Student: The target is phosphoglycerate mutase from Micromonosporaceae, possibly one domain of it, and the binder is an antibody Fv with two chains, VH and VL, each numbered sequentially from its first residue.

Target sequence: MLVSCQEPKARQTLEPAGHVFTDARFNEVARNEPYHGDFRARRSAYLAGADHPGWEPREQVAARFDAGISHWHLRAATRPLVVATHGMAMTLWLADAINLADPPGFWDDIRLPDLFEVNLASRTADRVVSTLLFQSP

Starting design: VH: QVQLQESGPGLVAPSQSLSITCTVSGFSLTRYNVNWVRQPPGKGLEWLGMIRKNGDTDYNSALKSRLSISKDNSKSQVFLKMNSLHTDDTARYYCARSKFGRLDYWGQGTTLTVSS VL: DIVLTQSPASLSASVGETVTITCRASGNIDGFVAWYQQKQGKSPQLLVYYTEILGDGVPSRFSGSGSGTQYSLKINSLQPDDFGSYYCQHFYNSPWTFGGGTKLEIK

Co-folded model of the target and the binder:
Amino acid sequence: MLVSCQEPKARQTLEPAGHVFTDARFNEVARNEPYHGDFRARRSAYLAGADHPGWEPREQVAARFDAGISHWHLRAATRPLVVATHGMAMTLWLADAINLADPPGFWDDIRLPDLFEVNLASRTADRVVSTLLFQSP
Amino acid sequence: QVQLQESGPGLVAPSQSLSITCTVSGFSLTRYNVNWVRQPPGKGLEWLGMIRKNGDTDYNSALKSRLSISKDNSKSQVFLKMNSLHTDDTARYYCARSKFGRLDYWGQGTTLTVSS
Amino acid sequence: DIVLTQSPASLSASVGETVTITCRASGNIDGFVAWYQQKQGKSPQLLVYYTEILGDGVPSRFSGSGSGTQYSLKINSLQPDDFGSYYCQHFYNSPWTFGGGTKLEIK
Repeated sequence: MLVSCQEPKARQTLEPAGHVFTDARFNEVARNEPYHGDFRARRSAYLAGADHPGWEPREQVAARFDAGISHWHLRAATRPLVVATHGMAMTLWLADAINLADPPGFWDDIRLPDLFEVNLASRTADRVVSTLLFQSP
Repeated sequence: QVQLQESGPGLVAPSQSLSITCTVSGFSLTRYNVNWVRQPPGKGLEWLGMIRKNGDTDYNSALKSRLSISKDNSKSQVFLKMNSLHTDDTARYYCARSKFGRLDYWGQGTTLTVSS
Repeated sequence: DIVLTQSPASLSASVGETVTITCRASGNIDGFVAWYQQKQGKSPQLLVYYTEILGDGVPSRFSGSGSGTQYSLKINSLQPDDFGSYYCQHFYNSPWTFGGGTKLEIK
């Protein structure tokens, strides 16, 4: 089962592997970043708990992401669920789903592209070796 | 097995303060948020506030000036304090666990009566 | 604050009937709705969250639906154990609020 946020680049990453559904619940954090400056510092602070005017509340991001996972997991049945999404939204969901110790650190270490296998029973997220593994012809 | 249990004074005079303790087991307060909800006799549910796994709090807007929620992670305890009690504060008080916004496990509740 | 208005406030029905309870929000809550059942003298129990997802162990005769400001809980083929009070709750933004409740009584 392949699902993507609405951003075309995320969908296009999965399309070589089959039909991709889209779901806005996996979209990146809605936010107001209208200036030049240290946007990575503001994003890191937000992931650590800072509130920024015009940014989507962290709990709302985590909740909508979890709603998307719940919806598609049910529909995937015994098939694996693969979600193409964005770093901050995924990090916020993982922070609650598997109790990440350092959400800002996890987010800062995300590669582009990257692939994680999430095990909710063992509360782990493991990077899958080599980005070439999920780029099928 | 997830459990939450409230304990409180039962009867308190008006203008005094309330302190209720929620003792939890089967989960860690560093991984889940805990909420307080009350129910006046014969009436509906009212959300009072929560304390998040990281210690941040949020409160019911109408009661915010009188409420304080705190916790001790090592003792698995969450505390509700309410000042300037009124007879309208008579209710059953629940603590409830949440993750991603839903209240999935509730305590039995403890009854508070505010009366002279 | 978002106000949730439940309808009806009370409802009488027979075992085997199908009932629908509604919850209207004063502003968009974007599907962040949960439903709780409270039997007399007991604590509330989670039935449905994210509008449509059943809680663990909840029978499939319960279903939730809705979008925007309008949400519903449907109970098919009522069982004796289903009588009690039902509450909707939103968790879209702070503060969280509950609906006023719906008391479901045996006819």

Tutor: Every structure and every outcome here is computed: what we discuss are predicted changes in binding, and nobody has measured them.

Student: The first mutant carries two VH substitutions: asparagine in place of Met50 in CDR-H2, and aspartate in place of Arg102 in CDR-H3. Met50 only grazes the target's Glu59, while Arg102 forms a salt bridge with the target's Asp66. What happens?

Tutor: In silico, the mutant performs about level with the starting design, which stays the incumbent. Neither new residue holds a steady contact with the target. An aspartate cannot pair with Asp66, since both are negative, so the lost salt bridge makes sense. Elsewhere, VH Lys99 gains a salt bridge with the target's Asp96, while VH Arg52 loses its own with Glu59. Such gains may offset the losses, but the contacts don't settle it.

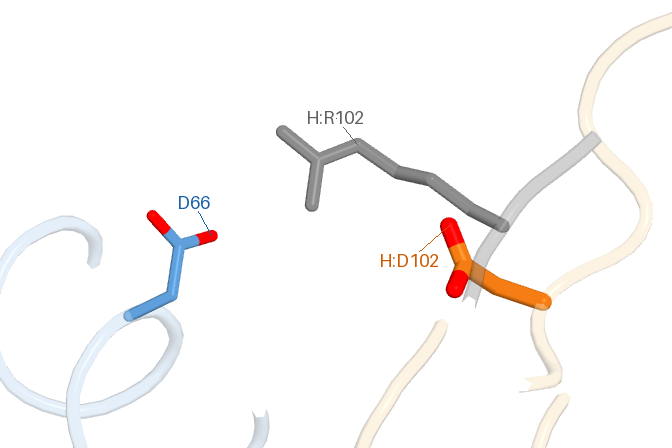
Close-up of aspartate in place of VH Arg102, with the old side chain in gray, the new one in orange and the target's Asp66 in blue. Dashes in these pictures mark polar contacts in a single prediction; only those that persist from model to model count as bonds in the text.

Student: Next is tyrosine in place of VH Arg31, in CDR-H1. That arginine packs against the target's Asn99 and sits close to the target's Arg123, another positive charge. Does the swap help?

Tutor: This mutant outperforms the incumbent in silico and replaces it, so Tyr31 is carried forward. The tyrosine packs against the target's Ala97, Ile98, Asn99 and Arg123, and its side chain hydrogen-bonds to the backbone of Ala97. A likely reason is that a neutral aromatic ring removes the clash of like charges and offers more surface for packing.

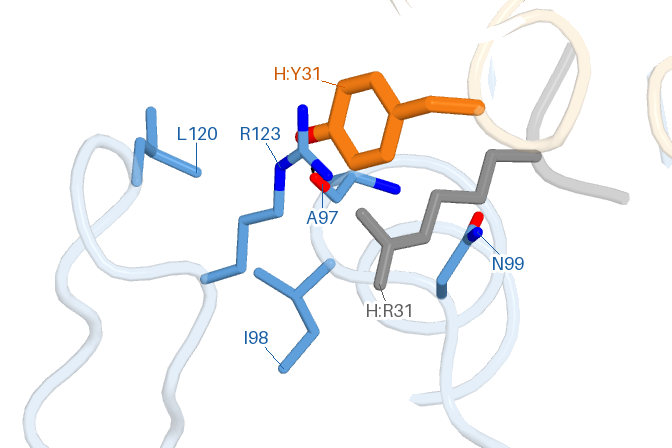
Close-up of tyrosine in place of VH Arg31, with the target's Ala97, Ile98, Asn99, Leu120 and Arg123.

Student: Now the light chain: asparagine in place of VL Tyr49, a framework residue just before CDR-L2. The tyrosine hydrogen-bonds to the target's Ser70. Can the smaller polar residue stand in for it?

Tutor: The mutant underperforms in silico, so Tyr49 stays. Asn49 makes no steady contact with the target, probably because its side chain is too short to replace the tyrosine. VH Tyr31 also loses its hydrogen bond and its packing at the target's Ala97, although the contacts don't show why a light-chain change would reach that far.

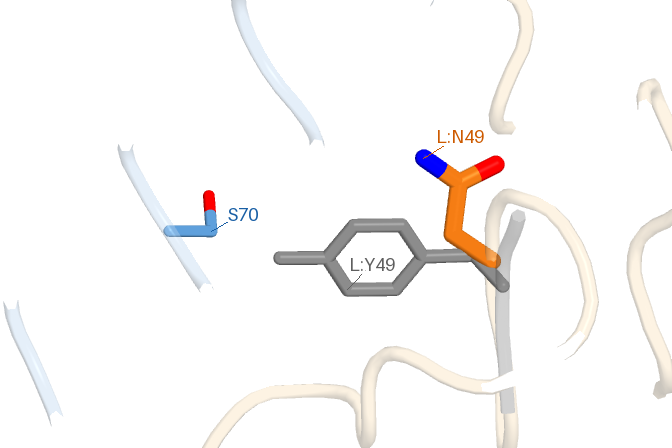
Close-up of asparagine in place of VL Tyr49, with the target's Ser70.

Student: Two VH substitutions keep the charge this time: arginine in place of Lys53 in CDR-H2, and lysine in place of Arg102 in CDR-H3. Lys53 has a salt bridge with the target's Asp96, hydrogen bonds to Asn99 and to the backbones of Ala95 and Asp96, and packing on Asn99. Arg102 pairs with the target's Asp66. Are these swaps neutral?

Tutor: No, the mutant underperforms the incumbent in silico, and neither substitution is kept. Lys102 still pairs with Asp66. Arg53 keeps the salt bridge with Asp96, but loses the hydrogen bond to that residue's backbone and the packing on Asn99. Those losses may matter, yet with two substitutions made together, neither can be blamed alone.

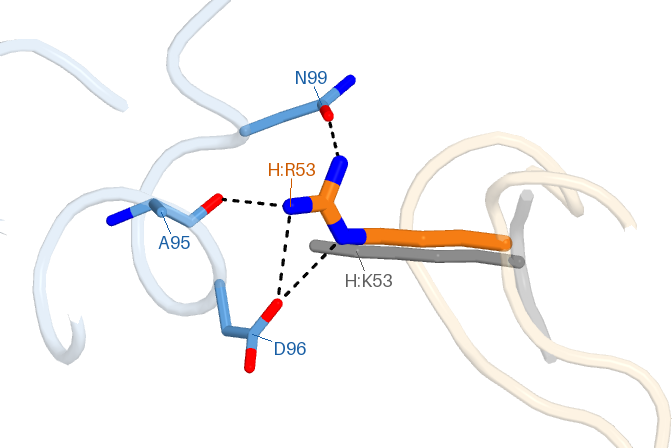
Close-up of arginine in place of VH Lys53, with the target's Ala95, Asp96 and Asn99.

Student: What about arginine in place of VH Phe100, in CDR-H3? The phenylalanine packs against the target's Ala62, Ala63, Asp66, Trp93, Asp96 and Ala97.

Tutor: It underperforms by a wide margin in silico, and Phe100 remains. The predicted complex is too uncertain for Arg100's contacts to be read. The probable problem is a charged side chain in a spot lined largely by alanines and a tryptophan; the two aspartates nearby evidently don't make up for it.

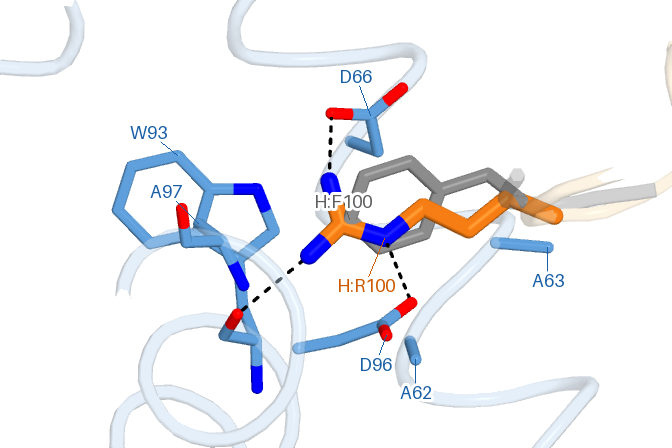
Close-up of arginine in place of VH Phe100, with the target's Ala62, Ala63, Asp66, Trp93, Asp96 and Ala97.

Student: Then try leucine at that position, a nonpolar replacement for VH Phe100, together with arginine in place of VL Tyr50 in CDR-L2. In the incumbent, Tyr50 packs against the target's Arg25, Arg64 and Ala67.

Tutor: Again the mutant falls far short of the incumbent in silico, and both original residues stay. No reliable arrangement of the complex emerges, so there are no new contacts to interpret. Arg50 would bring a positive charge near two target arginines, a plausible source of trouble, but this pairing cannot say how much Leu100 contributes.

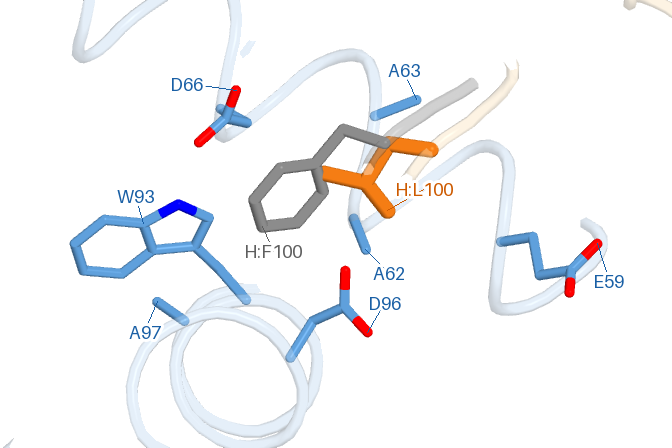
Close-up of leucine in place of VH Phe100, with the target's Glu59, Ala62, Ala63, Asp66, Trp93, Asp96 and Ala97.

Student: Tyrosine in place of VH Phe100 would keep the aromatic ring. It comes with glutamate in place of VL Phe32 in CDR-L1, which packs against the target's Gln60 and Ala63. Does the ring rescue the design?

Tutor: Not in this combination: the mutant underperforms heavily in silico, and the incumbent is unchanged. Its predicted placement is also too unsure to give contacts. Glu32 swaps a nonpolar ring for a negative charge, which may cost packing, but the pair leaves open whether Tyr100 is harmful by itself.

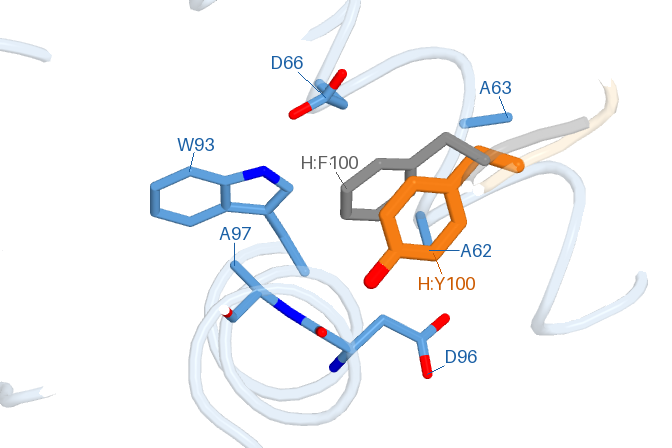
Close-up of tyrosine in place of VH Phe100, laid onto the earlier design's pose, with the target's Ala62, Ala63, Asp66, Trp93, Asp96 and Ala97.

Student: Two neighbors in CDR-H3 change next: leucine in place of VH Gly101, which has no steady contact with the target, and lysine in place of VH Arg102, which holds the salt bridge with the target's Asp66.

Tutor: Here the mutant outperforms the incumbent in silico, and both Leu101 and Lys102 are carried forward. Leu101 packs against the target's Glu59, Gln60 and Ala63, while Lys102 is left with only a marginal contact to Asp66. VH Asn33 gains a hydrogen bond to Glu59, though a few contacts around VH Tyr31 and Lys53 are lost. Leucine probably helps by supplying a nonpolar side chain where glycine has none, but this mutant alone can't divide the credit.

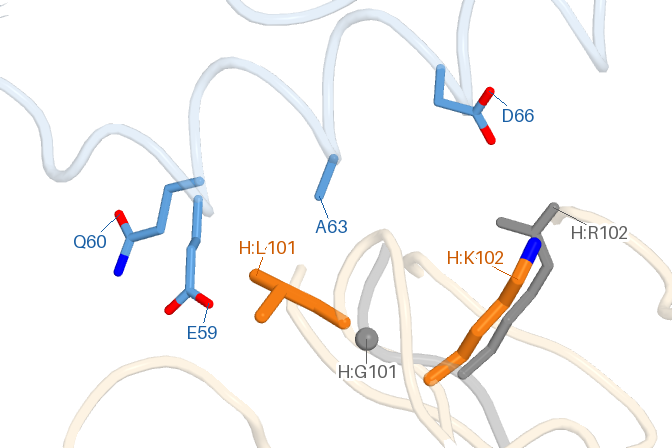
Close-up of leucine in place of VH Gly101 and lysine in place of VH Arg102, with the target's Glu59, Gln60, Ala63 and Asp66.

Student: So restore the arginine: arginine in place of VH Lys102, keeping Leu101. Lys102 only brushes the target's Asp66. Does a firmer partner matter?

Tutor: It makes little difference; the mutant is about level with the incumbent in silico, and Lys102 stays. Arg102 does recover the salt bridge with Asp66, while VH Asn33 loses its hydrogen bond to the target's Glu59, and the two may roughly cancel. The result also informs the previous one: with Leu101 present, arginine and lysine at 102 score alike, which suggests that the leucine accounts for most of that gain.

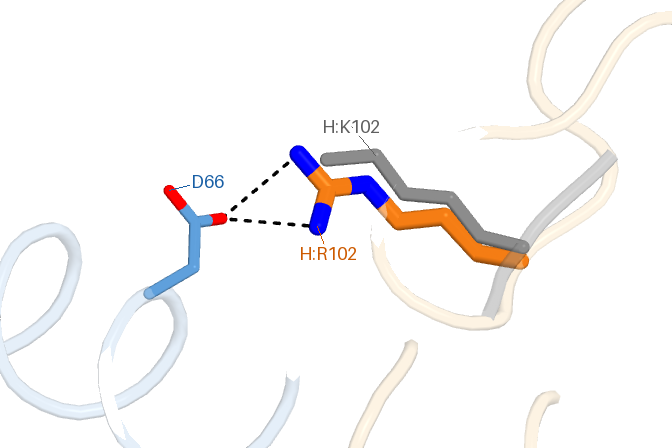
Close-up of arginine in place of VH Lys102, with the target's Asp66.

Student: In CDR-L2, consider valine in place of VL Ile53. The isoleucine packs against the target's Ala67 and His71.

Tutor: In silico the two designs are nearly indistinguishable, so Ile53 is retained. Val53 packs against the target's Ala67 and Ser70. Both side chains are nonpolar and differ little in size, which probably explains the tolerance.

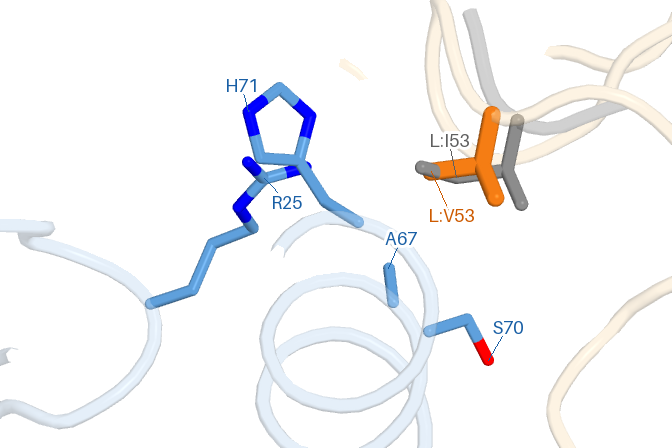
Close-up of valine in place of VL Ile53, with the target's Arg25, Ala67, Ser70 and His71.

Student: Back to VH Phe100, now with isoleucine in its place and nothing else changed. The phenylalanine still packs against the target's Ala62, Ala63, Asp66, Trp93, Asp96 and Ala97. Is a nonpolar side chain enough?

Tutor: Apparently not, as the mutant underperforms in silico and Phe100 stays. Ile100 packs only against the target's Asp66 and Asp96, losing the alanines and Trp93. The smaller side chain, with no ring, likely fills this site less well.

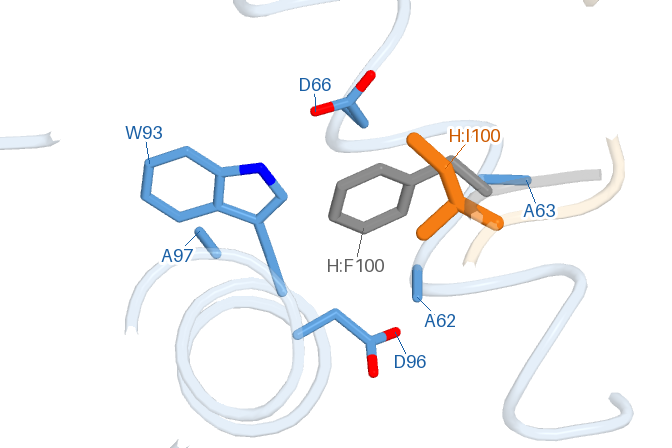
Close-up of isoleucine in place of VH Phe100, with the target's Ala62, Ala63, Asp66, Trp93, Asp96 and Ala97.

Student: Leucine in place of VH Phe100 returns, this time with histidine in place of VL Phe32, which packs against the target's Gln60.

Tutor: This mutant also underperforms the incumbent in silico, and neither substitution is kept. Leu100 still packs against the target's Ala62, Ala63, Asp66 and Asp96, but not Trp93 or Ala97. His32 trades packing on Gln60 for a hydrogen bond to it. Lost packing at 100 is a reasonable suspect, though the two effects remain tangled.

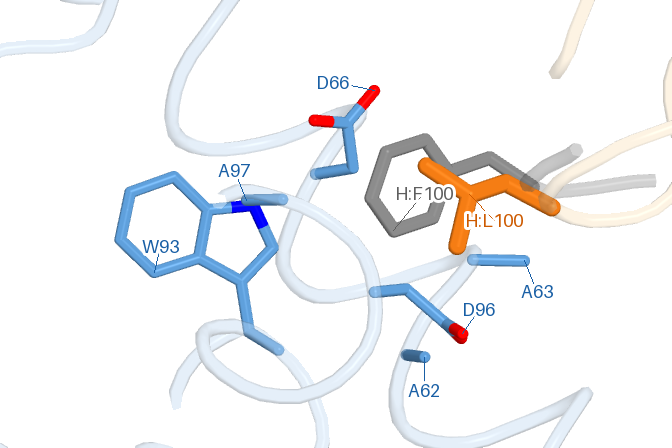
Close-up of leucine in place of VH Phe100, with the target's Ala62, Ala63, Asp66, Trp93, Asp96 and Ala97.

Student: Now valine in place of VL Ile53 again, joined by threonine in place of VL Ser94 in CDR-L3. Ile53 packs against the target's Ala67 and His71; Ser94 has no steady contact.

Tutor: The pair comes out roughly even with the incumbent in silico, which therefore stands. Val53 keeps its packing on Ala67, and Thr94 touches nothing steadily. That fits a mild, nonpolar swap beside a change away from the contacts.

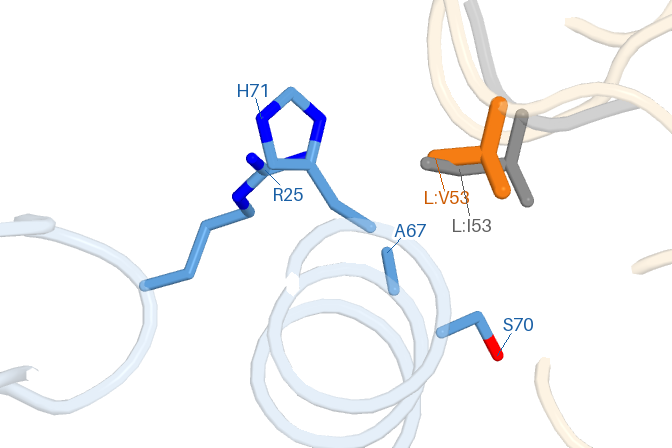
Close-up of valine in place of VL Ile53, with the target's Arg25, Ala67, Ser70 and His71.

Student: And threonine in place of VL Ser94 by itself, with no contact to lose?

Tutor: No real change in silico, and Ser94 stays. Thr94 gains no steady contact either, so there is little at this position to shift the prediction.

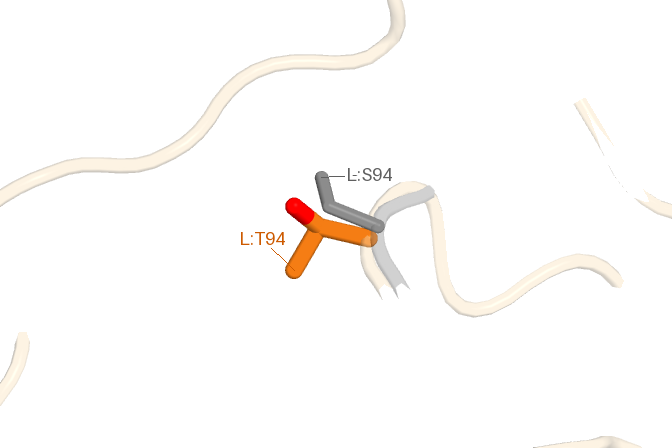
Close-up of threonine in place of VL Ser94, with no target residue close enough to be drawn.

Student: Arginine in place of VH Lys102 comes back with alanine in place of VL Gly55 in CDR-L2. Lys102 has its marginal contact with the target's Asp66, and Gly55 has no steady one.

Tutor: The mutant and the incumbent perform about equally in silico, so neither substitution is adopted. Arg102 again forms the salt bridge with Asp66, and Ala55 stays free of steady contacts. As before, that salt bridge brings no visible predicted advantage.

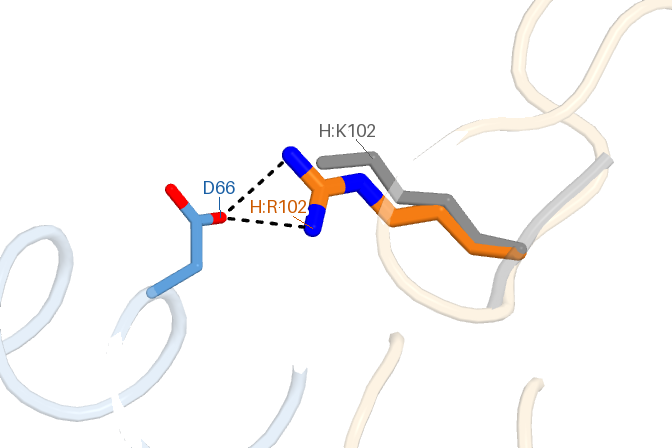
Close-up of arginine in place of VH Lys102, with the target's Asp66.

Student: Which design is left as the overall best?

Tutor: The one with three VH substitutions relative to the start: Tyr31, Leu101 and Lys102. It outperforms the starting design by a wide margin in silico.

Final design: VH: QVQLQESGPGLVAPSQSLSITCTVSGFSLTYYNVNWVRQPPGKGLEWLGMIRKNGDTDYNSALKSRLSISKDNSKSQVFLKMNSLHTDDTARYYCARSKFLKLDYWGQGTTLTVSS VL: DIVLTQSPASLSASVGETVTITCRASGNIDGFVAWYQQKQGKSPQLLVYYTEILGDGVPSRFSGSGSGTQYSLKINSLQPDDFGSYYCQHFYNSPWTFGGGTKLEIK

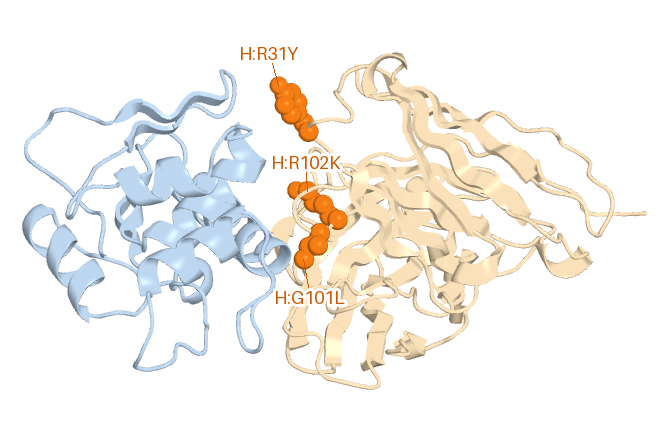
The whole final complex, with the target in pale blue, the binder in pale orange and the side chains that differ from the start as orange spheres.

Student: What, then, does this target want from a binder?

Tutor: Above all, the predictions favor phenylalanine at VH 100, set among the target's alanines and Trp93. Arginine and isoleucine each do worse there alone; leucine and tyrosine fail only in company, so their own cost is less certain. Beside it, VH 101 favors a nonpolar leucine over glycine. At VH 31, near the target's Arg123, a neutral aromatic tyrosine is preferred to a positive arginine.

The target's Glu59, Asp66 and Asp96 invite positive side chains, but not equally. VH Lys53 is worth keeping, with the caution that arginine was tried there only alongside another change. At VH 102, lysine and arginine are interchangeable once Leu101 is present, and even aspartate, paired with another substitution in the starting design, costs little. VH Arg52 and Lys99 also contact these acids, but neither was varied.

On the light chain, the predictions favor tyrosine at 49 over asparagine, and a modest nonpolar residue at 53, either isoleucine or valine. Keeping Phe32 and Tyr50 is the cautious choice, since their replacements were tested only beside changes at VH 100. Positions 55 and 94, which lack steady contacts, offer little to gain from the small changes tried. What to avoid most is putting a charge in place of VH Phe100 or shrinking its side chain.